# Minibinder variants against a cytidyltransferase-like protein

The target is the cytidyltransferase-like domain-containing protein from Acidimicrobiales.

Target sequence: MEACAHGWGDVRTGVQPGSFDPPTLAHLAIAWTARRHHDLDRVAWTVSRRPLGKEVGRTDVEARLEVLRAVAADHRWLEVVATDARLVADLAEGHEVVVMGADKWHQLHDPAFYDDEASMTEALARLPTCAVAPRSGLVVPDEVRLDVPGWVARQSSTEALDGAPWTALSAARASGRWPELG

Starting binder sequence: MSEEDKLFKKVMRLVKKAAEKNSDHDKAFYKFLSSIDKDLKDLFKTVIKEQGGRLTDEEIASNILQLILFVQDPGDFDPSKVDFEEQLSAR

Modelled complex:
């Protein structure tokens, strides 16, 4: 145990990076599952203002954060964090677990998202324990797999925007920030 | 009692009923369902709120039971072998 002057002692936290564009019930279920599976005190839904490899999101980051905070208000273990970090390794610093879907895990291992091989190797070596929720058609190694029910694994922000608006959390639908949600 | 509380109690009764019919390790699991903590209750309330009106109460209960089973380390229990339809069809 570290002899740090923190008032909390050994608080165990997880980070769940994502665009949350929009946030879905699956995001919440995955966060909860990771929390319980890894015995975490808190999980931080974390949005980067400088996302890697993706086009700028359709909605303003501050608008997304406002919606996420409304959702998190009902779940005392859930936090919402904005960061300027671009790499998952940077935003995960200080957390016990990084939580993600299988698509982000494969992106994390794609050299196209790094300056060079050495940068990728260094970033991957800095990662804490990974908890990776399956996604259809994507391989997830057993050692990082976070088992979730099929109904969780099948939901996505893309589906919410493409004909399944009930997949998005009601706070996102009520916000008016995603015209596709109605 | 609010309409949300009534729906929550109905769904949780269905979850309990389904869990009781699912076999070998259900006694400890059943007792866990009887002592749901606040954080888990808040999660289930959100699931029920978000799925209500589109899914049946039985489908919601099945989804909640699946979340419980994947979280609580069921030992040798295999959630994919649970027949929620048969166990929830008491309407």
């Amino acid at each position: 145990m570290e002899a740090c002057a923190h008032g909390w002692g050994d608080v165990r936290t997880g980070v769940q990076p994502g665009s949350f564009d929009p946030p879905t019930l699956a995001h919440l279920a995955i966060a909860w599952t990771a929390r319980r599976h890894h015995d975490l005190d808190r999980v931080a839904w974390t949005v980067s203002r400088r996302p890697l490899g993706k086009e700028v999101g359709r909605t303003d980051v501050e608008a997304r954060l406002e919606v996420l905070r409304a959702v998190a208000a009902d779940h005392r273990w859930l936090e919402v964090v904005a960061t300027d970090a671009r790499l998952v390794a940077d935003l995960a610093e200080g957390h016990e677990v990084v939580v993600m879907g299988a698509d982000k895990w494969h992106q994390l291992h794609d050299p196209a998202f790094y300056d060079d091989e050495a940068s990728m190797t260094e970033a991957l070596a800095r990662l804490p324990t990974c908890a990776v929720a399956p996604r259809s058609g994507l391989v997830v190694p057993d050692e990082v797999r976070l088992d979730v029910p099929g109904w969780v694994a099948r939901q996505s922000s893309t589906e919410a925007l493409d004909g399944a608006p009930w997949t998005a959390l009601s706070a996102a639908r009520a916000s008016g920030r995603w015209p596709e949600l109605g | 009692m609010s309409e949300e509380d009534k729906l929550f109690k109905k769904v949780m009764r269905l979850v309990k009923k389904a869990a009781e019919k699912n076999s070998d390790h259900d006694k400890a699991f059943y007792k866990f369902l009887s002592s749901i903590d606040k954080d888990l209750k808040d999660l289930f309330k959100t699931v029920i709120k978000e799925q209500g009106g589109r899914l049946t109460d039985e489908e919601i209960a099945s989804n909640i039971l699946q979340l419980i089973l994947f979280v609580q380390d069921p030992g040798d229990f295999d959630p994919s072998k649970v027949d929620f339809e048969e166990q929830l069809s008491a309407r």

However plausible they look, the structures and binding effects described here are computed, not measured.

## Mutant 1: D39->F and D42->N

With D39->F and D42->N in the binder's helix 3, predicted affinity decreases. D39 forms salt bridges with target R35 and R76 and lies against W32 and W77, whereas phenylalanine only grazes R35 and W77. Binder N42 gains a hydrogen bond to the backbone of target D74, probably too little to repay the lost charge pairing. The starting sequence remains the best design so far.

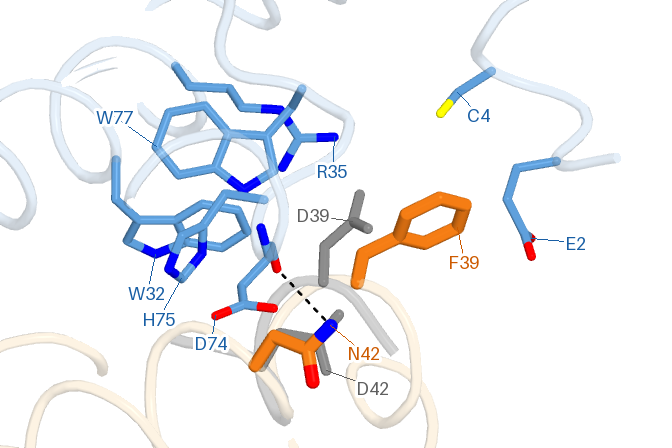
D39->F and D42->N near target R35, D74 and W77, with old side chains in gray, new ones in orange and target residues in blue. In every panel, a dashed line is a polar contact in that particular model; the discussion ignores those that don't recur across predictions.

## Mutant 2: Q66->V and L67->F

The helix 4 pair Q66->V and L67->F is computed to be favorable. Valine rests on target P149 as glutamine did, while F67 keeps leucine's contacts with target P149 and W151 and extends to A29 and W32. Binder V47 also meets target W151. The ring plausibly fills this hydrophobic patch better, though valine may contribute too. Both substitutions are carried forward.

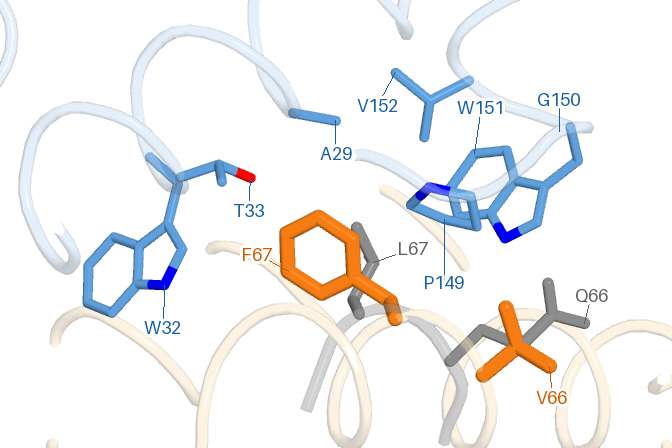
Q66->V and L67->F beside target A29, W32, P149 and W151.

## Mutant 3: Q51->E and F70->S

Q51->E in helix 3 and F70->S in helix 4 leave predicted affinity about the same. E51 still touches target L25, and S70 stays against target V148 and P149 while losing D147. Binder D39 and F67 also slip off target W32 and A29, respectively. A large ring at position 70 seems dispensable in this setting, but neither substitution is kept.

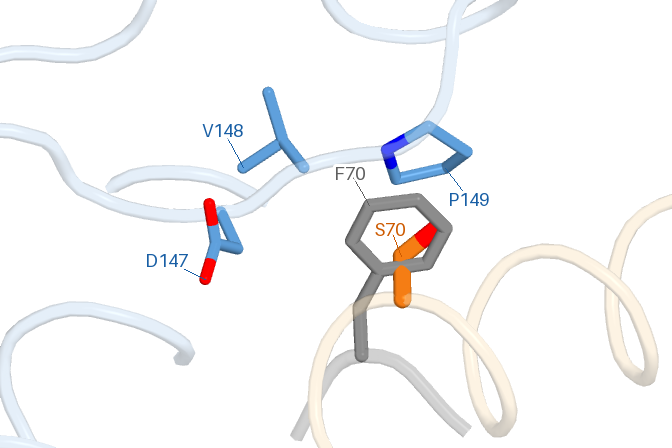
F70->S next to target D147, V148 and P149.

## Mutant 4: F67->L and F70->S

Predicted affinity decreases sharply when F67->L accompanies F70->S. The two helix 4 rings had covered target A29, W32, W151 and the loop from D147 to P149. The mutant cannot be placed reliably, so its contacts are unknown. Since S70 is tolerated in mutant 3, the likely cause is losing F67, alone or together with F70. Both rings stay.

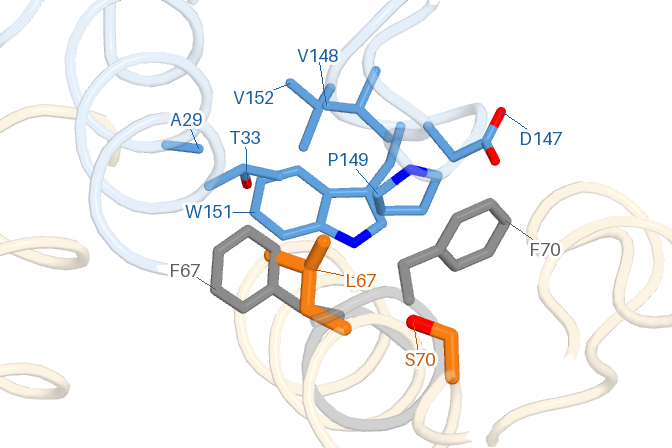
F67->L and F70->S laid onto the earlier design's pose, near target A29, P149 and W151.

## Mutant 5: V47->A and V71->K

Combining V47->A in helix 3 with V71->K in helix 4 is computed to be strongly unfavorable. Alanine loses valine's contact with target W151. K71 leaves target T33 and R36 for a salt bridge with D147, and the binder adopts a different pose. An ion pair apparently cannot replace the nonpolar packing, although either substitution could be responsible. Neither is retained.

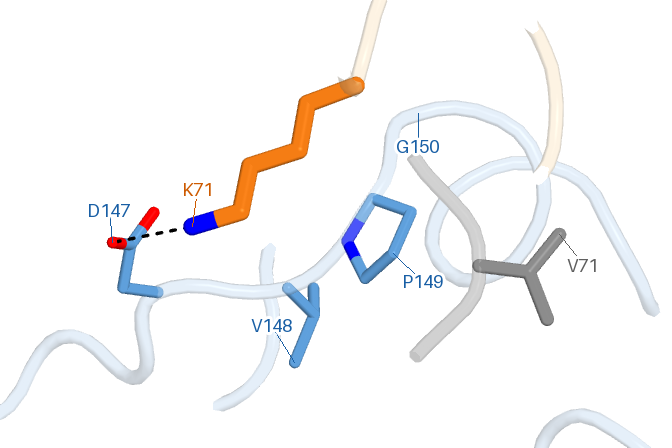
V71->K near target D147, V148 and P149, with the old binder laid onto the new pose.

## Mutant 6: D37->Y and N63->I

D37->Y in a binder loop and N63->I in helix 4 bring a large decrease in predicted affinity. D37 only brushes target W32, whereas N63 lies against target W151 and hydrogen-bonds to it through the binder backbone. A branched isoleucine might disturb that fit, or tyrosine might crowd the loop, but there is no dependable pose to settle the matter. The mutant is dropped.

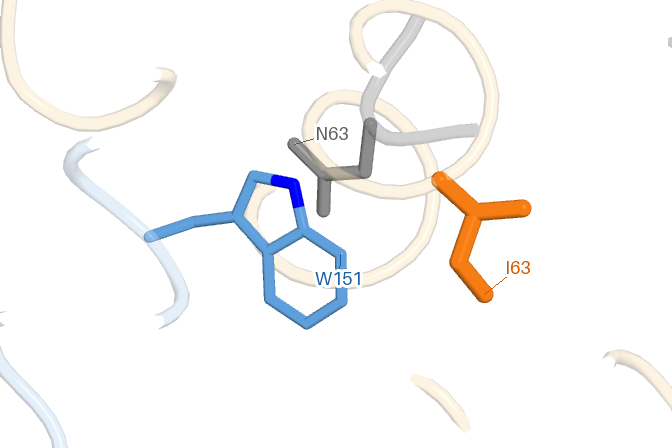
N63->I beside target W151, with the mutant laid onto the earlier design's pose.

## Mutant 7: L43->W and R54->I

L43->W in helix 3, together with R54->I in the following loop, is computed to be unfavorable. Tryptophan keeps target L28 and W32 and adds L25 and A29, while I54 touches target W166 as arginine did. These contacts do not explain the decline. The indole may be too bulky for a patch shared with binder F67, or arginine may suit W166 better. The best design so far is unchanged.

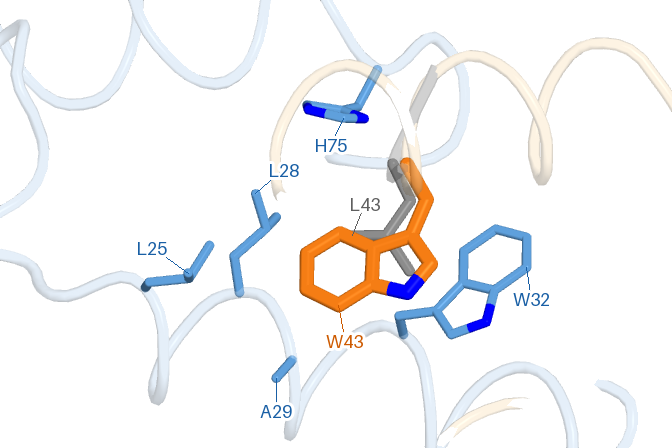
L43->W among target L25, L28, A29 and W32.

## Mutant 8: V66->F and V71->Y

With V66->F and V71->Y in helix 4, predicted affinity decreases steeply. F66 spreads from target P149 to D147 and V148. Y71 adds target W32 and H37, plus backbone-mediated hydrogen bonds with R36 and D147. However, the pose shifts: binder D39 no longer nestles against target W32 and R76, though its backbone now bonds to W32, and binder V47 leaves target W151. The added bulk may lever helix 3 out of position, and both valines stay.

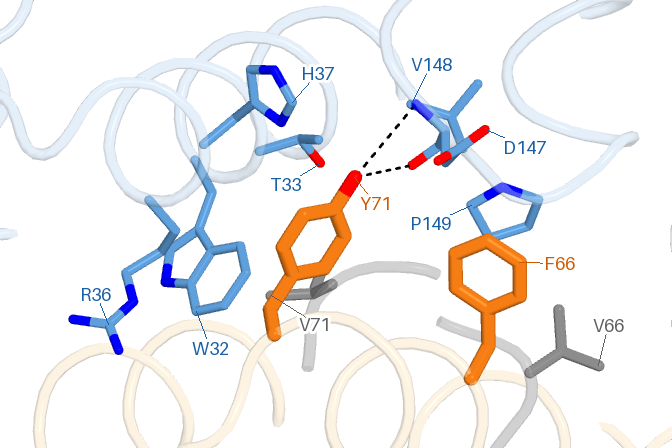
V66->F and V71->Y with target W32, R36, H37, D147 and P149.

## Mutant 9: L40->D and F70->H

Predicted affinity increases with L40->D in helix 3 and F70->H in helix 4. Where leucine simply leaned on target W32, aspartate hydrogen-bonds to it and forms salt bridges with target R35 and R36. H70 preserves the contacts with target D147, V148 and P149.

The surrounding packing also changes. Binder F32 and F44 now meet target W32, with F32 reaching R36 as well, while binder D39 and V47 lose target W32 and W151, respectively. Charge complementarity with the arginines is the likeliest explanation, although D40 is not tested alone. Both substitutions enter the best design so far.

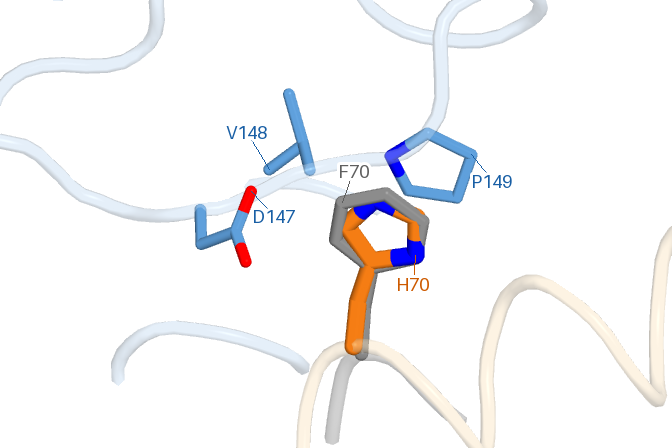
F70->H alongside target D147, V148 and P149.

## Mutant 10: L43->F and F67->L

The exchange of L43->F in helix 3 and F67->L in helix 4 is computed to be favorable. F43 holds target L28 and W32 and gains A29. L67 gives up target A29 and V152 but retains W32, P149 and W151. In effect, the ring near A29 now comes from the other helix. That may be why L67 is acceptable here, whereas mutant 4 supplies no replacement ring. Both substitutions are carried forward.

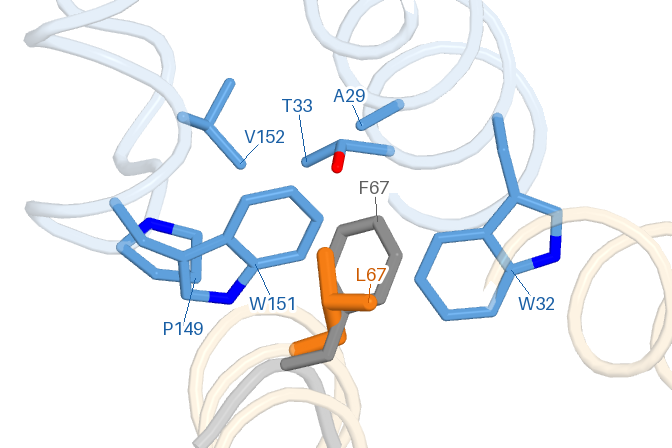
F67->L near target A29, W32, P149, W151 and V152.

## Mutant 11: T46->F and N63->Y

When T46->F in helix 3 joins N63->Y in helix 4, predicted affinity decreases. F46 touches target L28, D74, H75 and L169 but cannot make threonine's hydrogen bond to H75. Y63 stays on target W151 without the backbone hydrogen bond. Binder E50 also loses target L25 and its salt bridge with R173, while binder S89 gains a hydrogen bond to target R154. The lost polar interactions seem to outweigh the gains, and the pair is set aside.

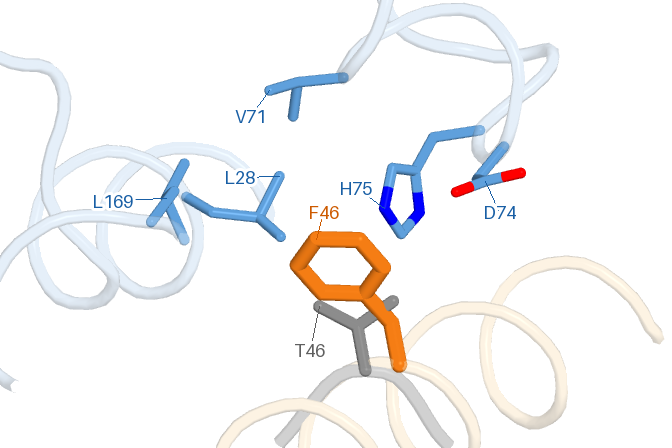
T46->F beside target L28, D74, H75 and L169.

## Mutant 12: F44->L and H70->S

F44->L in helix 3 and H70->S in helix 4 are computed to be roughly neutral together. L44 loses the ring's steady contact with target W32, and S70 only skims target T33 and the loop from D147 to P149. Binder T46 settles against target H75. Both rings appear to be secondary contributors, but with no predicted gain the substitutions are not kept.

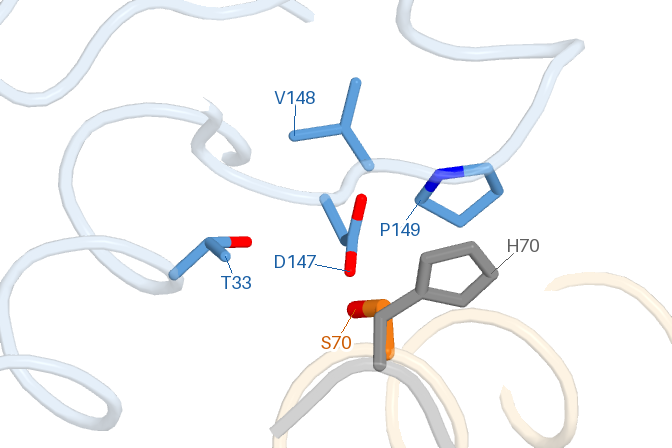
H70->S with target T33, D147, V148 and P149.

## Mutant 13: F43->M and F44->Y

The neighboring helix 3 substitutions F43->M and F44->Y decrease predicted affinity. M43 still touches target L28, A29 and W32, and Y44 still touches W32, so their partners alone give no explanation. Nearby, binder S35 loses a hydrogen bond to target R36, binder D37 loses a salt bridge with target R35, and binder F32 leaves target W32. New packing by binder K38 and D40 apparently does not compensate, and flexible methionine may also fit less well than a ring. Both phenylalanines remain.

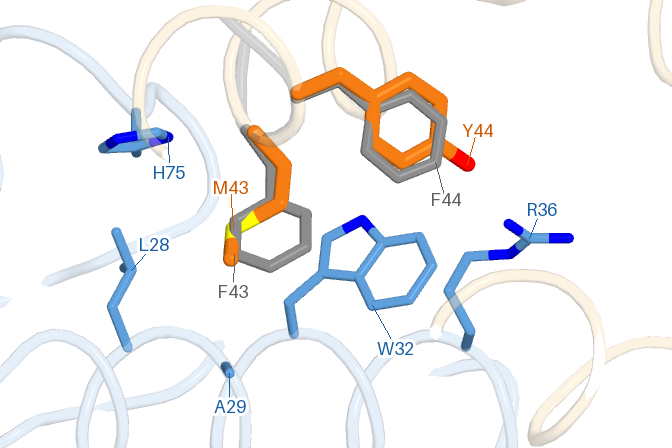
F43->M and F44->Y near target L28, A29, W32 and R36.

## Mutant 14: D39->W and E50->W

Making D39->W and E50->W in helix 3 is computed to be highly unfavorable. W39 keeps target W77 but forfeits the salt bridges with R35 and R76. W50 spreads onto target W166 and A168, yet loses glutamate's hydrogen bonds to the side chain and backbone of S170 and its salt bridge with R173. The backbone bond from binder N63 to target W151 also disappears. Aromatic surface seems a poor replacement for well-paired carboxylates, and the mutant is discarded.

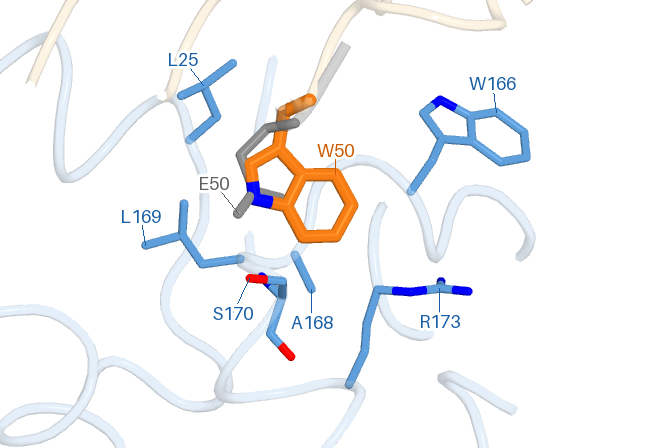
E50->W among target L25, W166, L169, S170 and R173.

## Mutant 15: S35->Y and V71->L

Predicted affinity is essentially unchanged by S35->Y in helix 2 and V71->L in helix 4. Y35 lies along target R36 and hydrogen-bonds to it through the binder backbone, while L71 trades target T33 for H37 and keeps W32 and R36. Target R36 gains a salt bridge with binder D37 but loses binder F32, and binder H70 hydrogen-bonds to target D147. These exchanges appear to balance, and neither substitution is adopted.

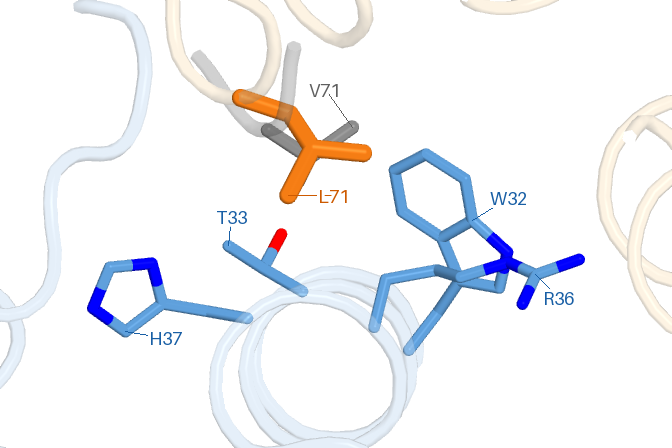
V71->L beside target W32, T33, R36 and H37.

## Mutant 16: E50->W and H70->V

Pairing E50->W in helix 3 with H70->V in helix 4 decreases predicted affinity. Tryptophan now contacts target L25, Q155, W166 and T167 and bonds to the W166 backbone, again abandoning the polar links to S170 and R173. V70 loses target P149. Binder D83 and E85 pair with target R154, but binder Q51 leaves target L25 and binder N63 loses its hydrogen bond to target W151. Because position 70 tolerates serine in mutants 3 and 12, losing E50 is the more probable cause. Neither substitution is kept.

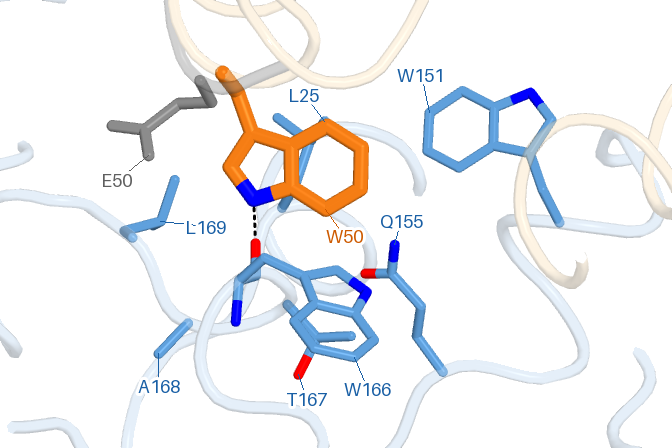
E50->W near target L25, Q155, W166 and T167.

## Mutant 17: D40->I and L67->H

D40->I in helix 3 with L67->H in helix 4 is computed to be very unfavorable. No trustworthy pose emerges, so only the old contacts offer clues. Isoleucine cannot reproduce aspartate's polar interactions with target W32, R35 and R36, and histidine would put a polar ring where leucine meets target W32, P149 and W151. Either could account for the loss, and both are rejected.

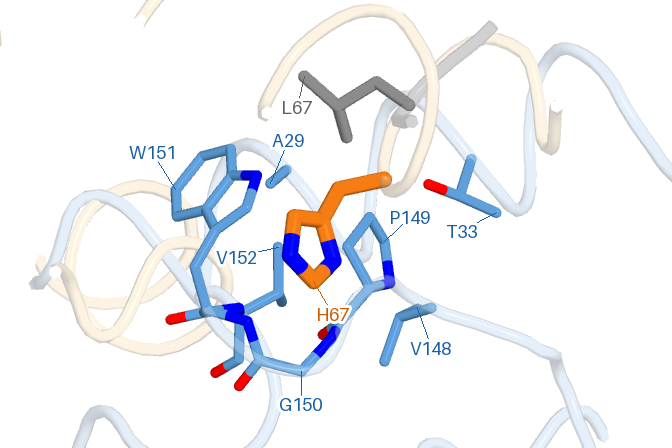
L67->H laid onto the earlier design's pose, near target A29, P149 and W151.

## The final design and what the target favors

The best design overall is mutant 10, with predicted affinity far above that of the start. It carries L40->D, L43->F, Q66->V and F70->H, and position 67 has returned to leucine.

Final binder sequence: MSEEDKLFKKVMRLVKKAAEKNSDHDKAFYKFLSSIDKDDKDFFKTVIKEQGGRLTDEEIASNILVLILHVQDPGDFDPSKVDFEEQLSAR

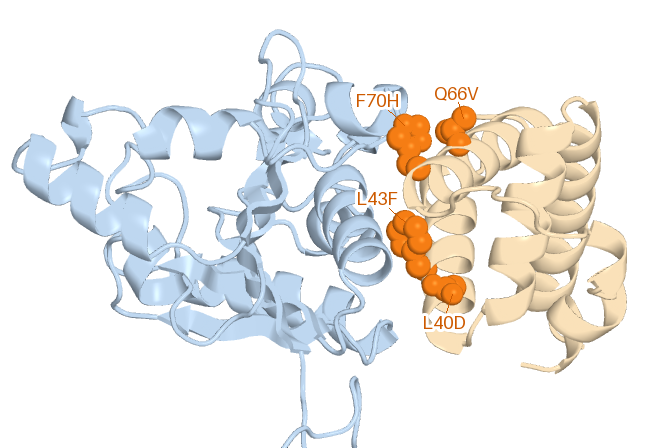
The final complex, with the target in pale blue, the binder in pale orange and side chains that differ from the start as orange spheres.

The predictions favor a hydrophobic center, supplied by binder helices 3 and 4, against target L28, A29, W32, P149 and W151. A phenylalanine at binder position 43 or 67 suits it, and F43 with L67 is the best combination tried. Modest aliphatic side chains fit alongside: valine at 66, and valine or leucine at 71. Binder positions 44 and 70 look more forgiving, provided the central ring is present.

Around that center, the predictions favor carboxylates facing the target's arginines: binder D39 with target R35 and R76, binder D40 with target R35 and R36, and binder E50 with target R173 and nearby S170. They also favor keeping binder T46 and N63, which hydrogen-bond to target H75 and W151, respectively.

Because substitutions come in pairs, these preferences are inferences. The patterns to avoid are replacing those acids with hydrophobic residues, putting a polar side chain at 67 or a charge at 71, and enlarging 66 and 71 together. Touching more of this target brings no predicted benefit when it costs well-matched polar interactions or displaces the binder.